The target was the protein component of ribonuclease P from Chitinophagaceae: MTAIKSPHSYGKKEKLKSRKQIGQLFSAGKTIVAFPLKAIYAWQQDAEETVQAGVTTSSRQFKKAVDRNRVKRILREAYRLNKPVLIESLQQKEKKLIIFFIFLGKELPVFEEVNDKMKYVLGKLVKEVVKISADETTATGT

The starting design was an 81-residue, three-helix minibinder: QEEEIDEEMLEMLQIFAAAYRRYQAQGLSTEEIKEQAFIYFIAFLEVYNDGDVDLSEEEEEAAFEAMLRGMKKEMKKEAKQ

Modelled complex:
């Protein structure tokens, strides 16, 4: 892994930034679940980057902010390390998406647990991207 | 009242209202729908604060209840149209 233009970087432009985008995920988002991880995603032609991603957990899962922040850091790291395959597949199809990862467990995880589930979730999503052959051809022309 | 309405806030409430009605039509209970909405609301907070959320549980719940009130108001407007 190189430090320059690393495919594992997770820069500010790659973060989900818009309240409107979160609303769109709520209203029309599709889900993939691999407990304790849940991903909600939607196709977004106007996204700034190939993928804009966010992570969270809630006060109902963890009462202490420090625990919530630790879970969020683990989620971001797992996403960062595993995202290249998804981004490459999306770029080949010239598609963009927004996605949000939610931790559903009530106990602090170890990184390897989250990392394994992240690989699974992103692998399932790549399969969905591969199915977009007809739509990608049409979207390229517009 | 065009000056007082935050377009982004109004759009968010309308999206939440539409999703709420979809879940009702799918047979989810009010409790189940509120649980899903809370997760998405927390996602709004995360994005809005770039991960630096410093709200207590009580503050998060109060803000969520305010969002629900706004959403229900939008649902009543739609019902009258």
């Amino acid at each position: 892994m190189t430090a320059i233009k690393s495919p594992h970087s997770y820069g500010k432009k790659e973060k989900l930034k818009s309240r409107k985008q979160i609303g769109q995920l709520f209203s029309a988002g599709k889900t993939i679940v691999a407990f304790p991880l849940k991903a909600i995603y939607a196709w977004q032609q106007d996204a700034e980057e190939t993928v804009q991603a966010g992570v969270t957990t809630s006060s109902r899962q963890f009462k202490k902010a420090v625990d919530r922040n630790r879970v969020k850091r683990i989620l971001r790291e797992a996403y960062r390390l595993n995202k290249p395959v998804l981004i490459e597949s999306l770029q080949q199809k010239e598609k963009k998406l927004i996605i949000f990862f939610i931790f559903l467990g009530k106990e602090l995880p170890v990184f390897e647990e989250v990392n394994d589930k992240m690989k699974y979730v992103l692998g399932k999503l790549v399969k969905e991207v591969v199915k977009i052959s007809a739509d990608e051809t049409t979207a390229t022309g517009t | 009242q065009e000056e007082e309405i935050d377009e982004e806030m109004l759009e968010m409430l309308q999206i939440f209202a539409a999703a709420y009605r979809r879940y009702q039509a799918q047979g989810l209970s009010t409790e189940e729908i509120k649980e899903q909405a809370f997760i998405y609301f927390i996602a709004f907070l995360e994005v809005y604060n770039d991960g630096d959320v410093d709200l207590s549980e009580e503050e998060e719940e109060a803000a969520f209840e305010a969002m629900l009130r706004g959403m229900k108001k939008e649902m009543k407007k739609e019902a009258k149209q």

The site on the target had a hydrophobic center, formed by helical residues Ile22 and Phe26 and strand residues Phe100 and Ile102. Around it lay basic Arg19 and Lys72 and a polar loop bearing Ser58, Ser59 and Arg60. The binder's second helix covered the center, its first helix ran beside target Phe26, and its third reached the loop. All structures and binding effects here were computed, not measured. Each mutant was made from, and compared with, the best design so far, called the parent.

## Mutant 1: E11A

Binder Glu11, in helix 1, had no steady partner on the target. The predicted effect of alanine was neutral, and the parent stayed. Ala11 made no lasting contact either, suggesting that this side chain contributed little.

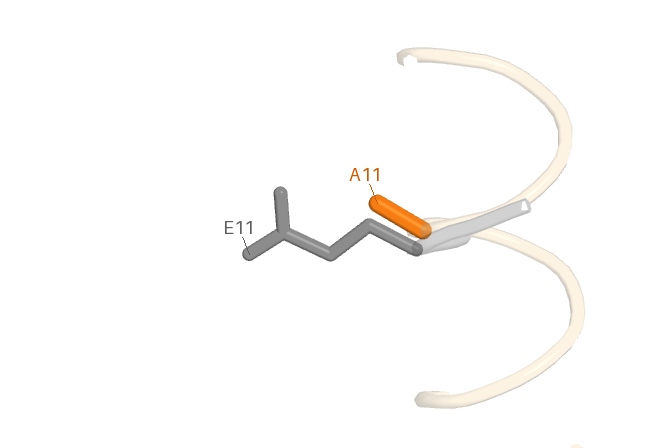
E11A is shown with the old side chain gray and the new one orange; target residues, blue elsewhere, are too distant to appear. These views use one predicted model apiece and draw its polar contacts as dashes; the text goes by what most predictions agree on, which may be fewer bonds.

## Mutant 2: Y40W/I42V/A43L/G51L

In helix 2, binder Tyr40 contacted target Leu25, Phe26 and Ile40, while binder Ile42 and Ala43 met target Ser58 and Phe100, respectively. The binder's loop residue Gly51 grazed target Lys72. The mutations were predicted to impair binding and were dropped. No reliable complex emerged, so crowding by the larger side chains remained only a guess.

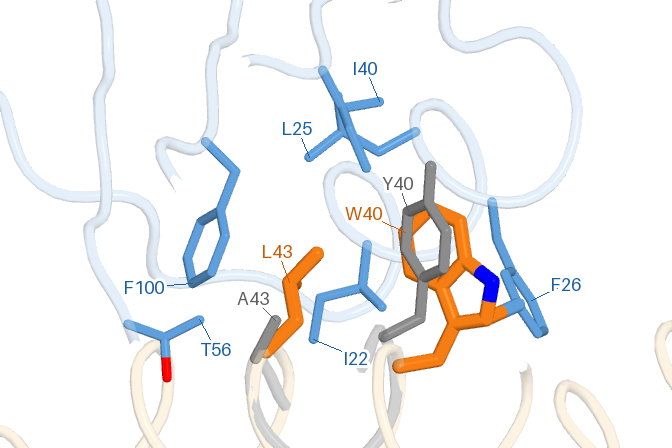
Y40W and A43L are shown with target Ile22, Leu25, Phe26, Ile40, Thr56 and Phe100.

## Mutant 3: E8D/E61D/F64D

Binder Glu8 and Glu61 formed salt bridges with target Arg19 and Arg60, respectively, and binder Phe64 brushed the latter. The predicted effect was negative, so the parent stood. The mutant could not be placed confidently, leaving no contacts to explain the result.

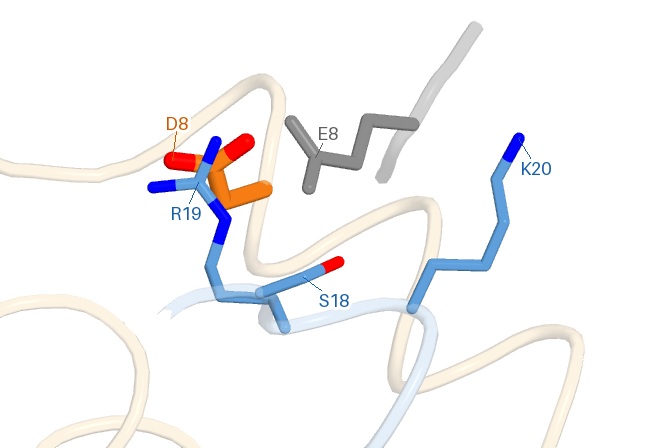
E8D is overlaid on the parent's pose beside target Ser18, Arg19 and Lys20.

## Mutant 4: F16L/V53T/E60K/E61L

Binder Phe16 rested on target Phe26, Glu60 hydrogen-bonded to target Ser59, and Glu61 paired with target Arg60; binder Val53 had no steady contact. This set was predicted to impair binding and was discarded. Its placement was uncertain, though losing two acids and adding a lysine plausibly suited the basic surface poorly.

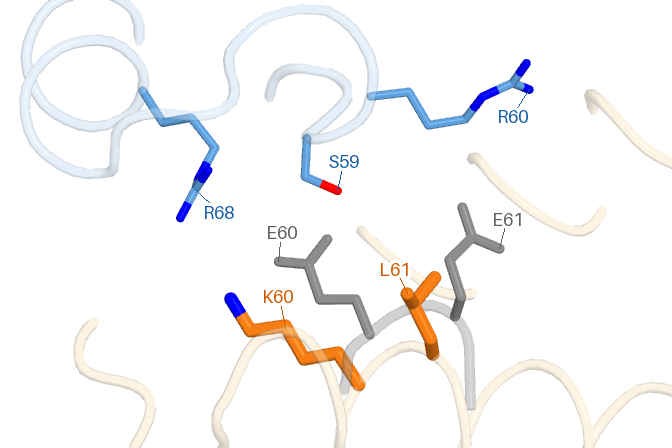
E60K and E61L are shown with target Ser59, Arg60 and Arg68.

## Mutant 5: A43V

Binder Ala43, in helix 2, touched only target Phe100. Valine was predicted to improve binding greatly, and this mutant became the parent. Val43 reached target Ile22, Phe26, Phe100 and Ile102, so its two extra methyl groups probably filled a hydrophobic gap. In the binder's loop, Asp54 gained a salt bridge with target Arg68, and Leu55 a backbone hydrogen bond to target Ser59.

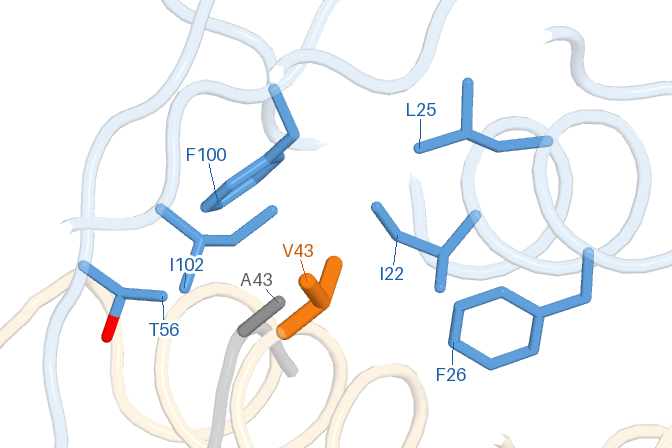
A43V is shown among target Ile22, Phe26, Phe100 and Ile102.

## Mutant 6: A19L/R22K/Q36E/F44Y

In this parent, binder Ala19 lacked a steady contact and Arg22 hydrogen-bonded to the backbone of target Ser27. Binder Gln36 and Phe44 skimmed target Lys38 and Ile22, respectively. The predicted effect was positive, and all four mutations were kept.

Binder Glu36 formed a salt bridge with target Lys38, and Tyr44 settled against target Ile22. Binder Lys22 bonded to the backbone of target Phe26, a residue that binder Leu19 touched lightly. The new charge pair may have helped, but no mutation was tested alone.

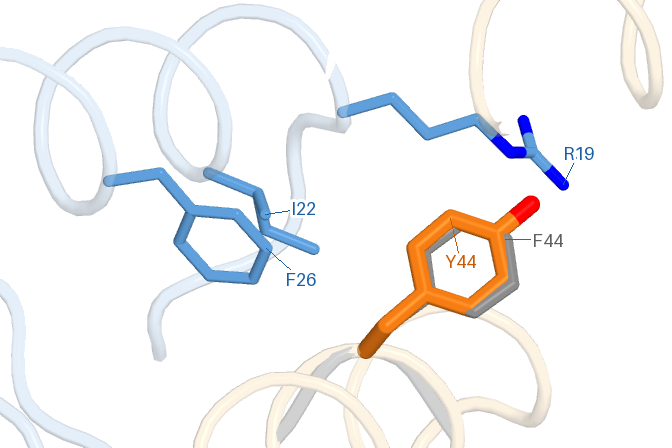
F44Y is shown with target Arg19, Ile22 and Phe26.

## Mutant 7: E8D/F16Y/K22Q/E60S

Binder Glu8 paired with target Arg19, binder Phe16 and Lys22 engaged target Phe26, and binder Glu60 hydrogen-bonded to the backbone of target Ser59 and Arg60. The predicted effect was strongly negative, and the parent remained. Binder Asp8 and Tyr16 preserved their contacts, but Gln22 lost its bond and Ser60 hardly reached target Ser59. A looser hold on the target loop was a plausible cause.

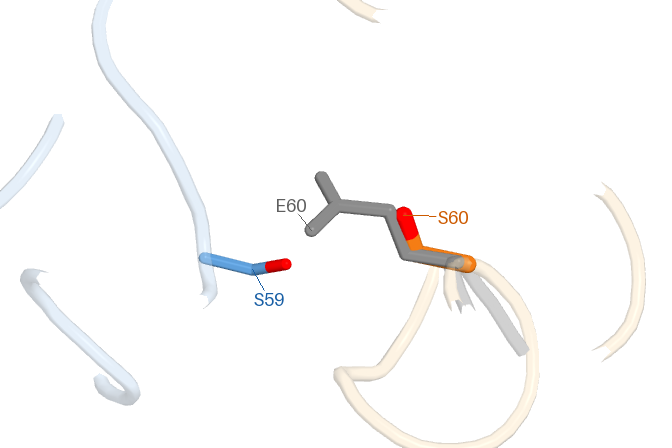
E60S is shown beside target Ser59, with the parent overlaid on the mutant's pose.

## Mutant 8: I15L/F38H/Y48M

Binder Ile15 lay against target Gly23 and Phe26, binder Phe38 against target Ser58 and Arg60, and binder Tyr48 against target Arg19. Together the mutations were predicted to improve binding, and they were carried forward. Binder Leu15 and Met48 still met target Phe26 and Arg19, while binder His38 added a hydrogen bond to target Arg60. A polar ring may have suited that loop better, although its share of the gain was not isolated.

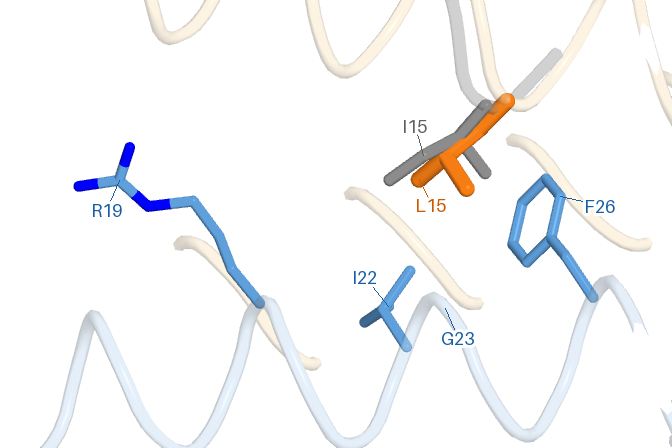
I15L is shown with target Arg19, Ile22, Gly23 and Phe26.

## Mutant 9: K22N

Binder Lys22 donated a hydrogen bond to the backbone of target Phe26. Asparagine left predicted binding about the same and was not adopted. Asn22 made no steady contact, suggesting that the bond was dispensable and its loss did not explain mutant 7.

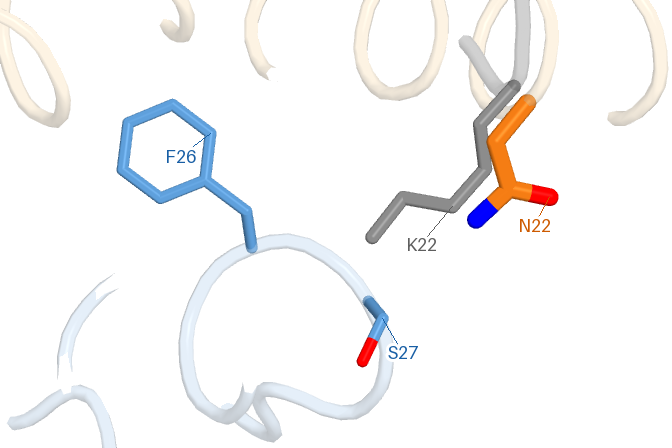
K22N is shown with target Phe26 and Ser27.

## Mutant 10: A18M

Binder Ala18, in helix 1, had no consistent target contact. Methionine had a neutral predicted effect, so alanine stayed. Met18 did reach target Phe26 and Ser27, but the cost of ordering a flexible side chain may have offset that packing.

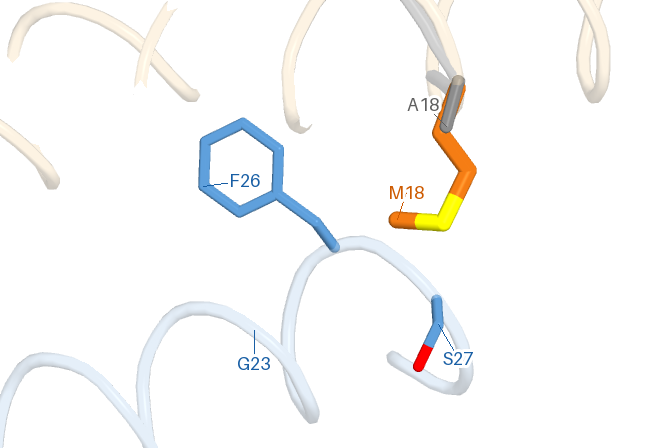
A18M is shown with target Gly23, Phe26 and Ser27.

## Mutant 11: Y40W/E46K/S56D/E60F

Binder Tyr40 contacted target Phe26 and Ile40, and binder Glu46 lay on target Thr56 and Phe100 while pairing with target Lys72. Binder Ser56 grazed target Ser59, and Glu60 hydrogen-bonded to target Ser58 and Ser59. The combination was predicted to impair binding and was set aside.

Binder Trp40 retained its packing, but Asp56 and Phe60 had no steady contacts, and Lys46 sat near target Lys72. Charge repulsion and lost hydrogen bonds probably both contributed.

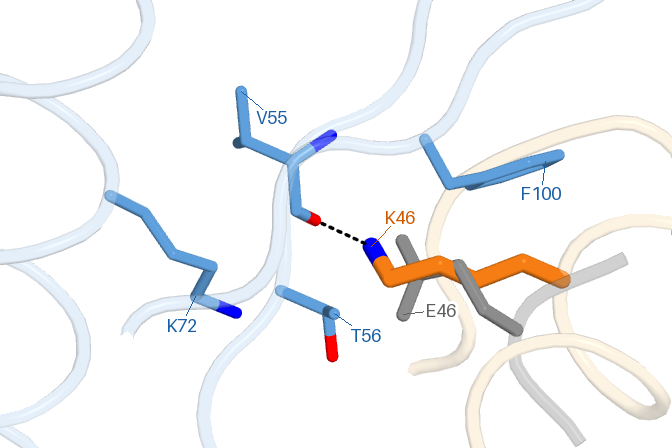
E46K is shown with target Val55, Thr56, Lys72 and Phe100.

## Mutant 12: Y44G

Binder Tyr44 leaned on target Ile22 and Phe26. Removing its side chain was predicted to leave binding essentially unchanged, and the parent was retained. Gly44 scarcely met target Ile22, but binder Met12 now packed there, perhaps compensating.

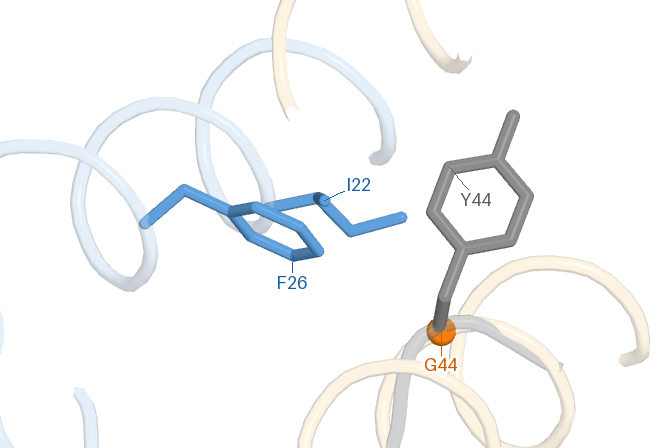
Y44G is shown with target Ile22 and Phe26.

## Mutant 13: E35I/H38F/E46D/E60M

Binder Glu35 and His38 made polar contacts with target Arg60, Glu46 with target Lys72, and Glu60 with target Ser58 and Ser59. The predicted effect was negative, and none of the mutations was kept. Binder Asp46 maintained its salt bridge, but Ile35 lost contact, Phe38 offered only packing, and Met60 merely brushed target Ser59. Losing the polar links to the target loop seemed the likeliest cause.

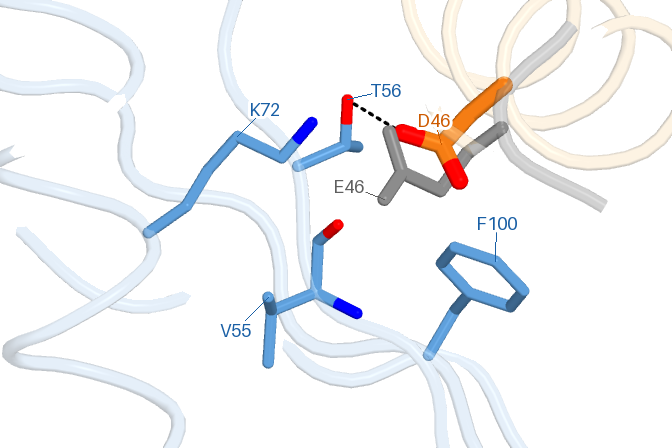
E46D is shown with target Val55, Thr56, Lys72 and Phe100.

## Mutant 14: Y40F/I42T/E46R

Binder Tyr40 touched target Phe26 and Ile40, binder Ile42 spanned target Thr56 to Ser58, and binder Glu46 paired with target Lys72. These mutations were predicted to impair binding severely and were rejected. Binder Phe40 kept both partners, Thr42 exchanged its packing for a hydrogen bond to target Thr56, and Arg46 retained only target Phe100. Reversed charge and reduced packing probably combined.

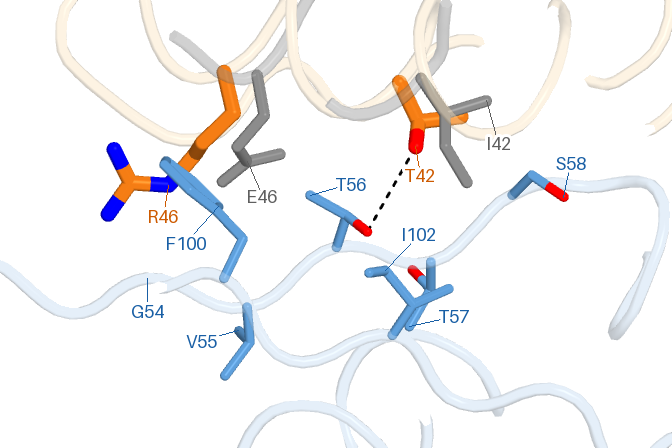
E46R and I42T are shown with target Thr56, Thr57, Ser58 and Phe100.

## Mutant 15: Y44F

Binder Tyr44, against target Ile22 and Phe26, lost its hydroxyl group. The predicted effect was negligible, and tyrosine stayed. Phe44 still contacted target Ile22. Taken with the glycine result, this suggested a tolerant position.

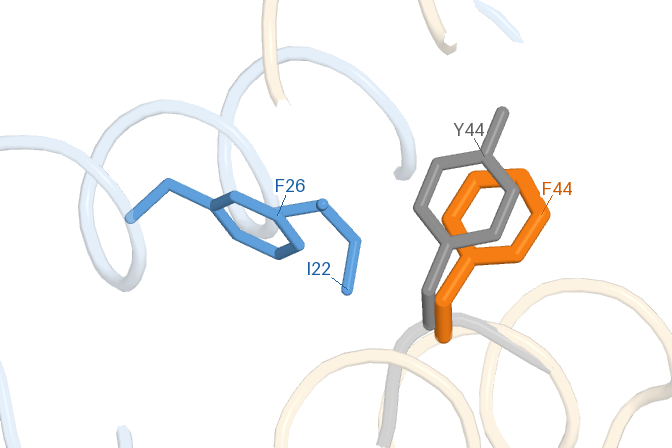
Y44F is shown with target Ile22 and Phe26.

## Mutant 16: F16Y/I39V/E46V

Binder Phe16 met target Phe26, and Ile39 met target Lys38, Ile102 and Leu104; binder Glu46 paired with target Lys72. The predicted effect was strongly negative, leaving the parent in place. Binder Tyr16 held its contact, but Val39 reached only target Ile102, and binder Val46 packed without a salt bridge. Either loss could have mattered, even though binder Asp52 now paired with target Lys72.

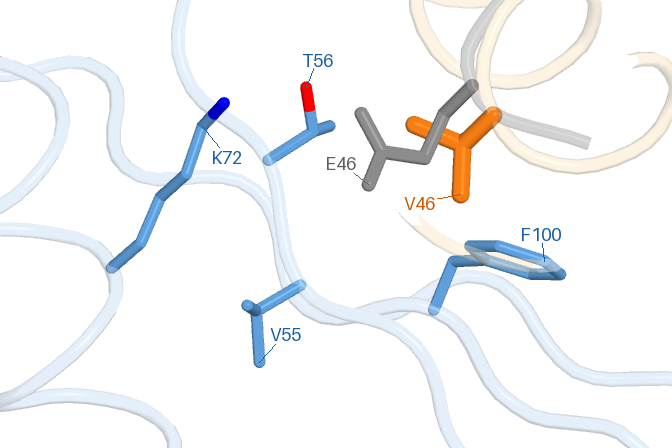
E46V is shown with target Val55, Thr56, Lys72 and Phe100.

## Mutant 17: E60Q

Binder Glu60, in helix 3, hydrogen-bonded to target Ser58 and the backbone of target Ser59. Glutamine was predicted to impair binding and was not retained. Gln60 bonded only to target Ser59, and binder Leu55 lost its backbone bond to that serine. Since glutamine is similar in size, the charged carboxylate probably mattered, consistent with the other replacements here.

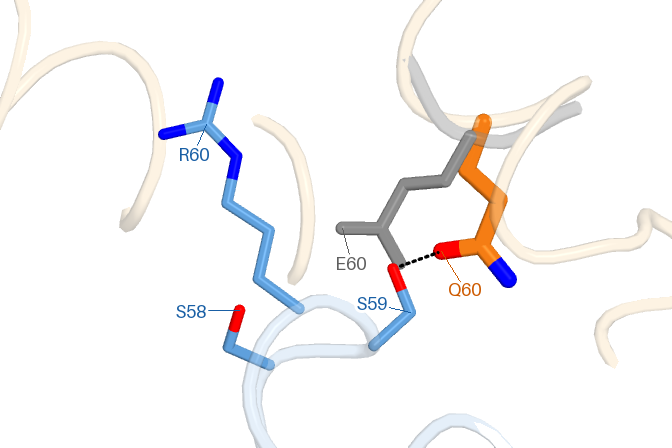
E60Q is shown with target Ser58, Ser59 and Arg60.

## The resulting design

Mutant 8 was the best overall, predicted to bind far better than the start. It carried I15L/A19L/R22K/Q36E/F38H/A43V/F44Y/Y48M: QEEEIDEEMLEMLQLFAALYRKYQAQGLSTEEIKEEAHIYFIVYLEVMNDGDVDLSEEEEEAAFEAMLRGMKKEMKKEAKQ

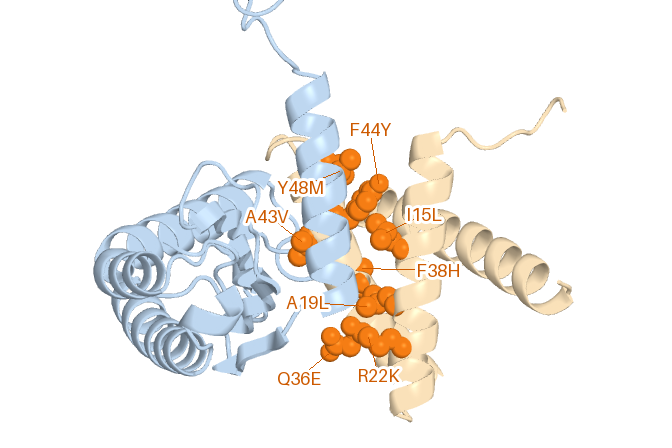
The final complex is shown with the target pale blue, the binder pale orange and the mutated side chains as orange spheres.

The predictions favored a hydrophobic face on binder helix 2, fitted closely to the surface around target Phe26, Phe100 and Ile102. Binder Val43 had the clearest support, with Ile39, Tyr40 and Ile42 packing alongside. Mutants that shortened positions 39 or 42 fared worse, though always with other mutations present.

Around that center, the predictions favored acidic and polar side chains, most clearly binder Glu60 at the target's Ser58 and Ser59. Combined mutations also supported binder Glu46 facing target Lys72, Glu36 facing target Lys38, and Glu35 and His38 facing target Arg60. Binder positions 11, 18, 22 and 44 tolerated the single mutations tried. The changes to avoid, by these predictions, were replacing the carboxylate at binder position 60 and putting a positive charge at position 46.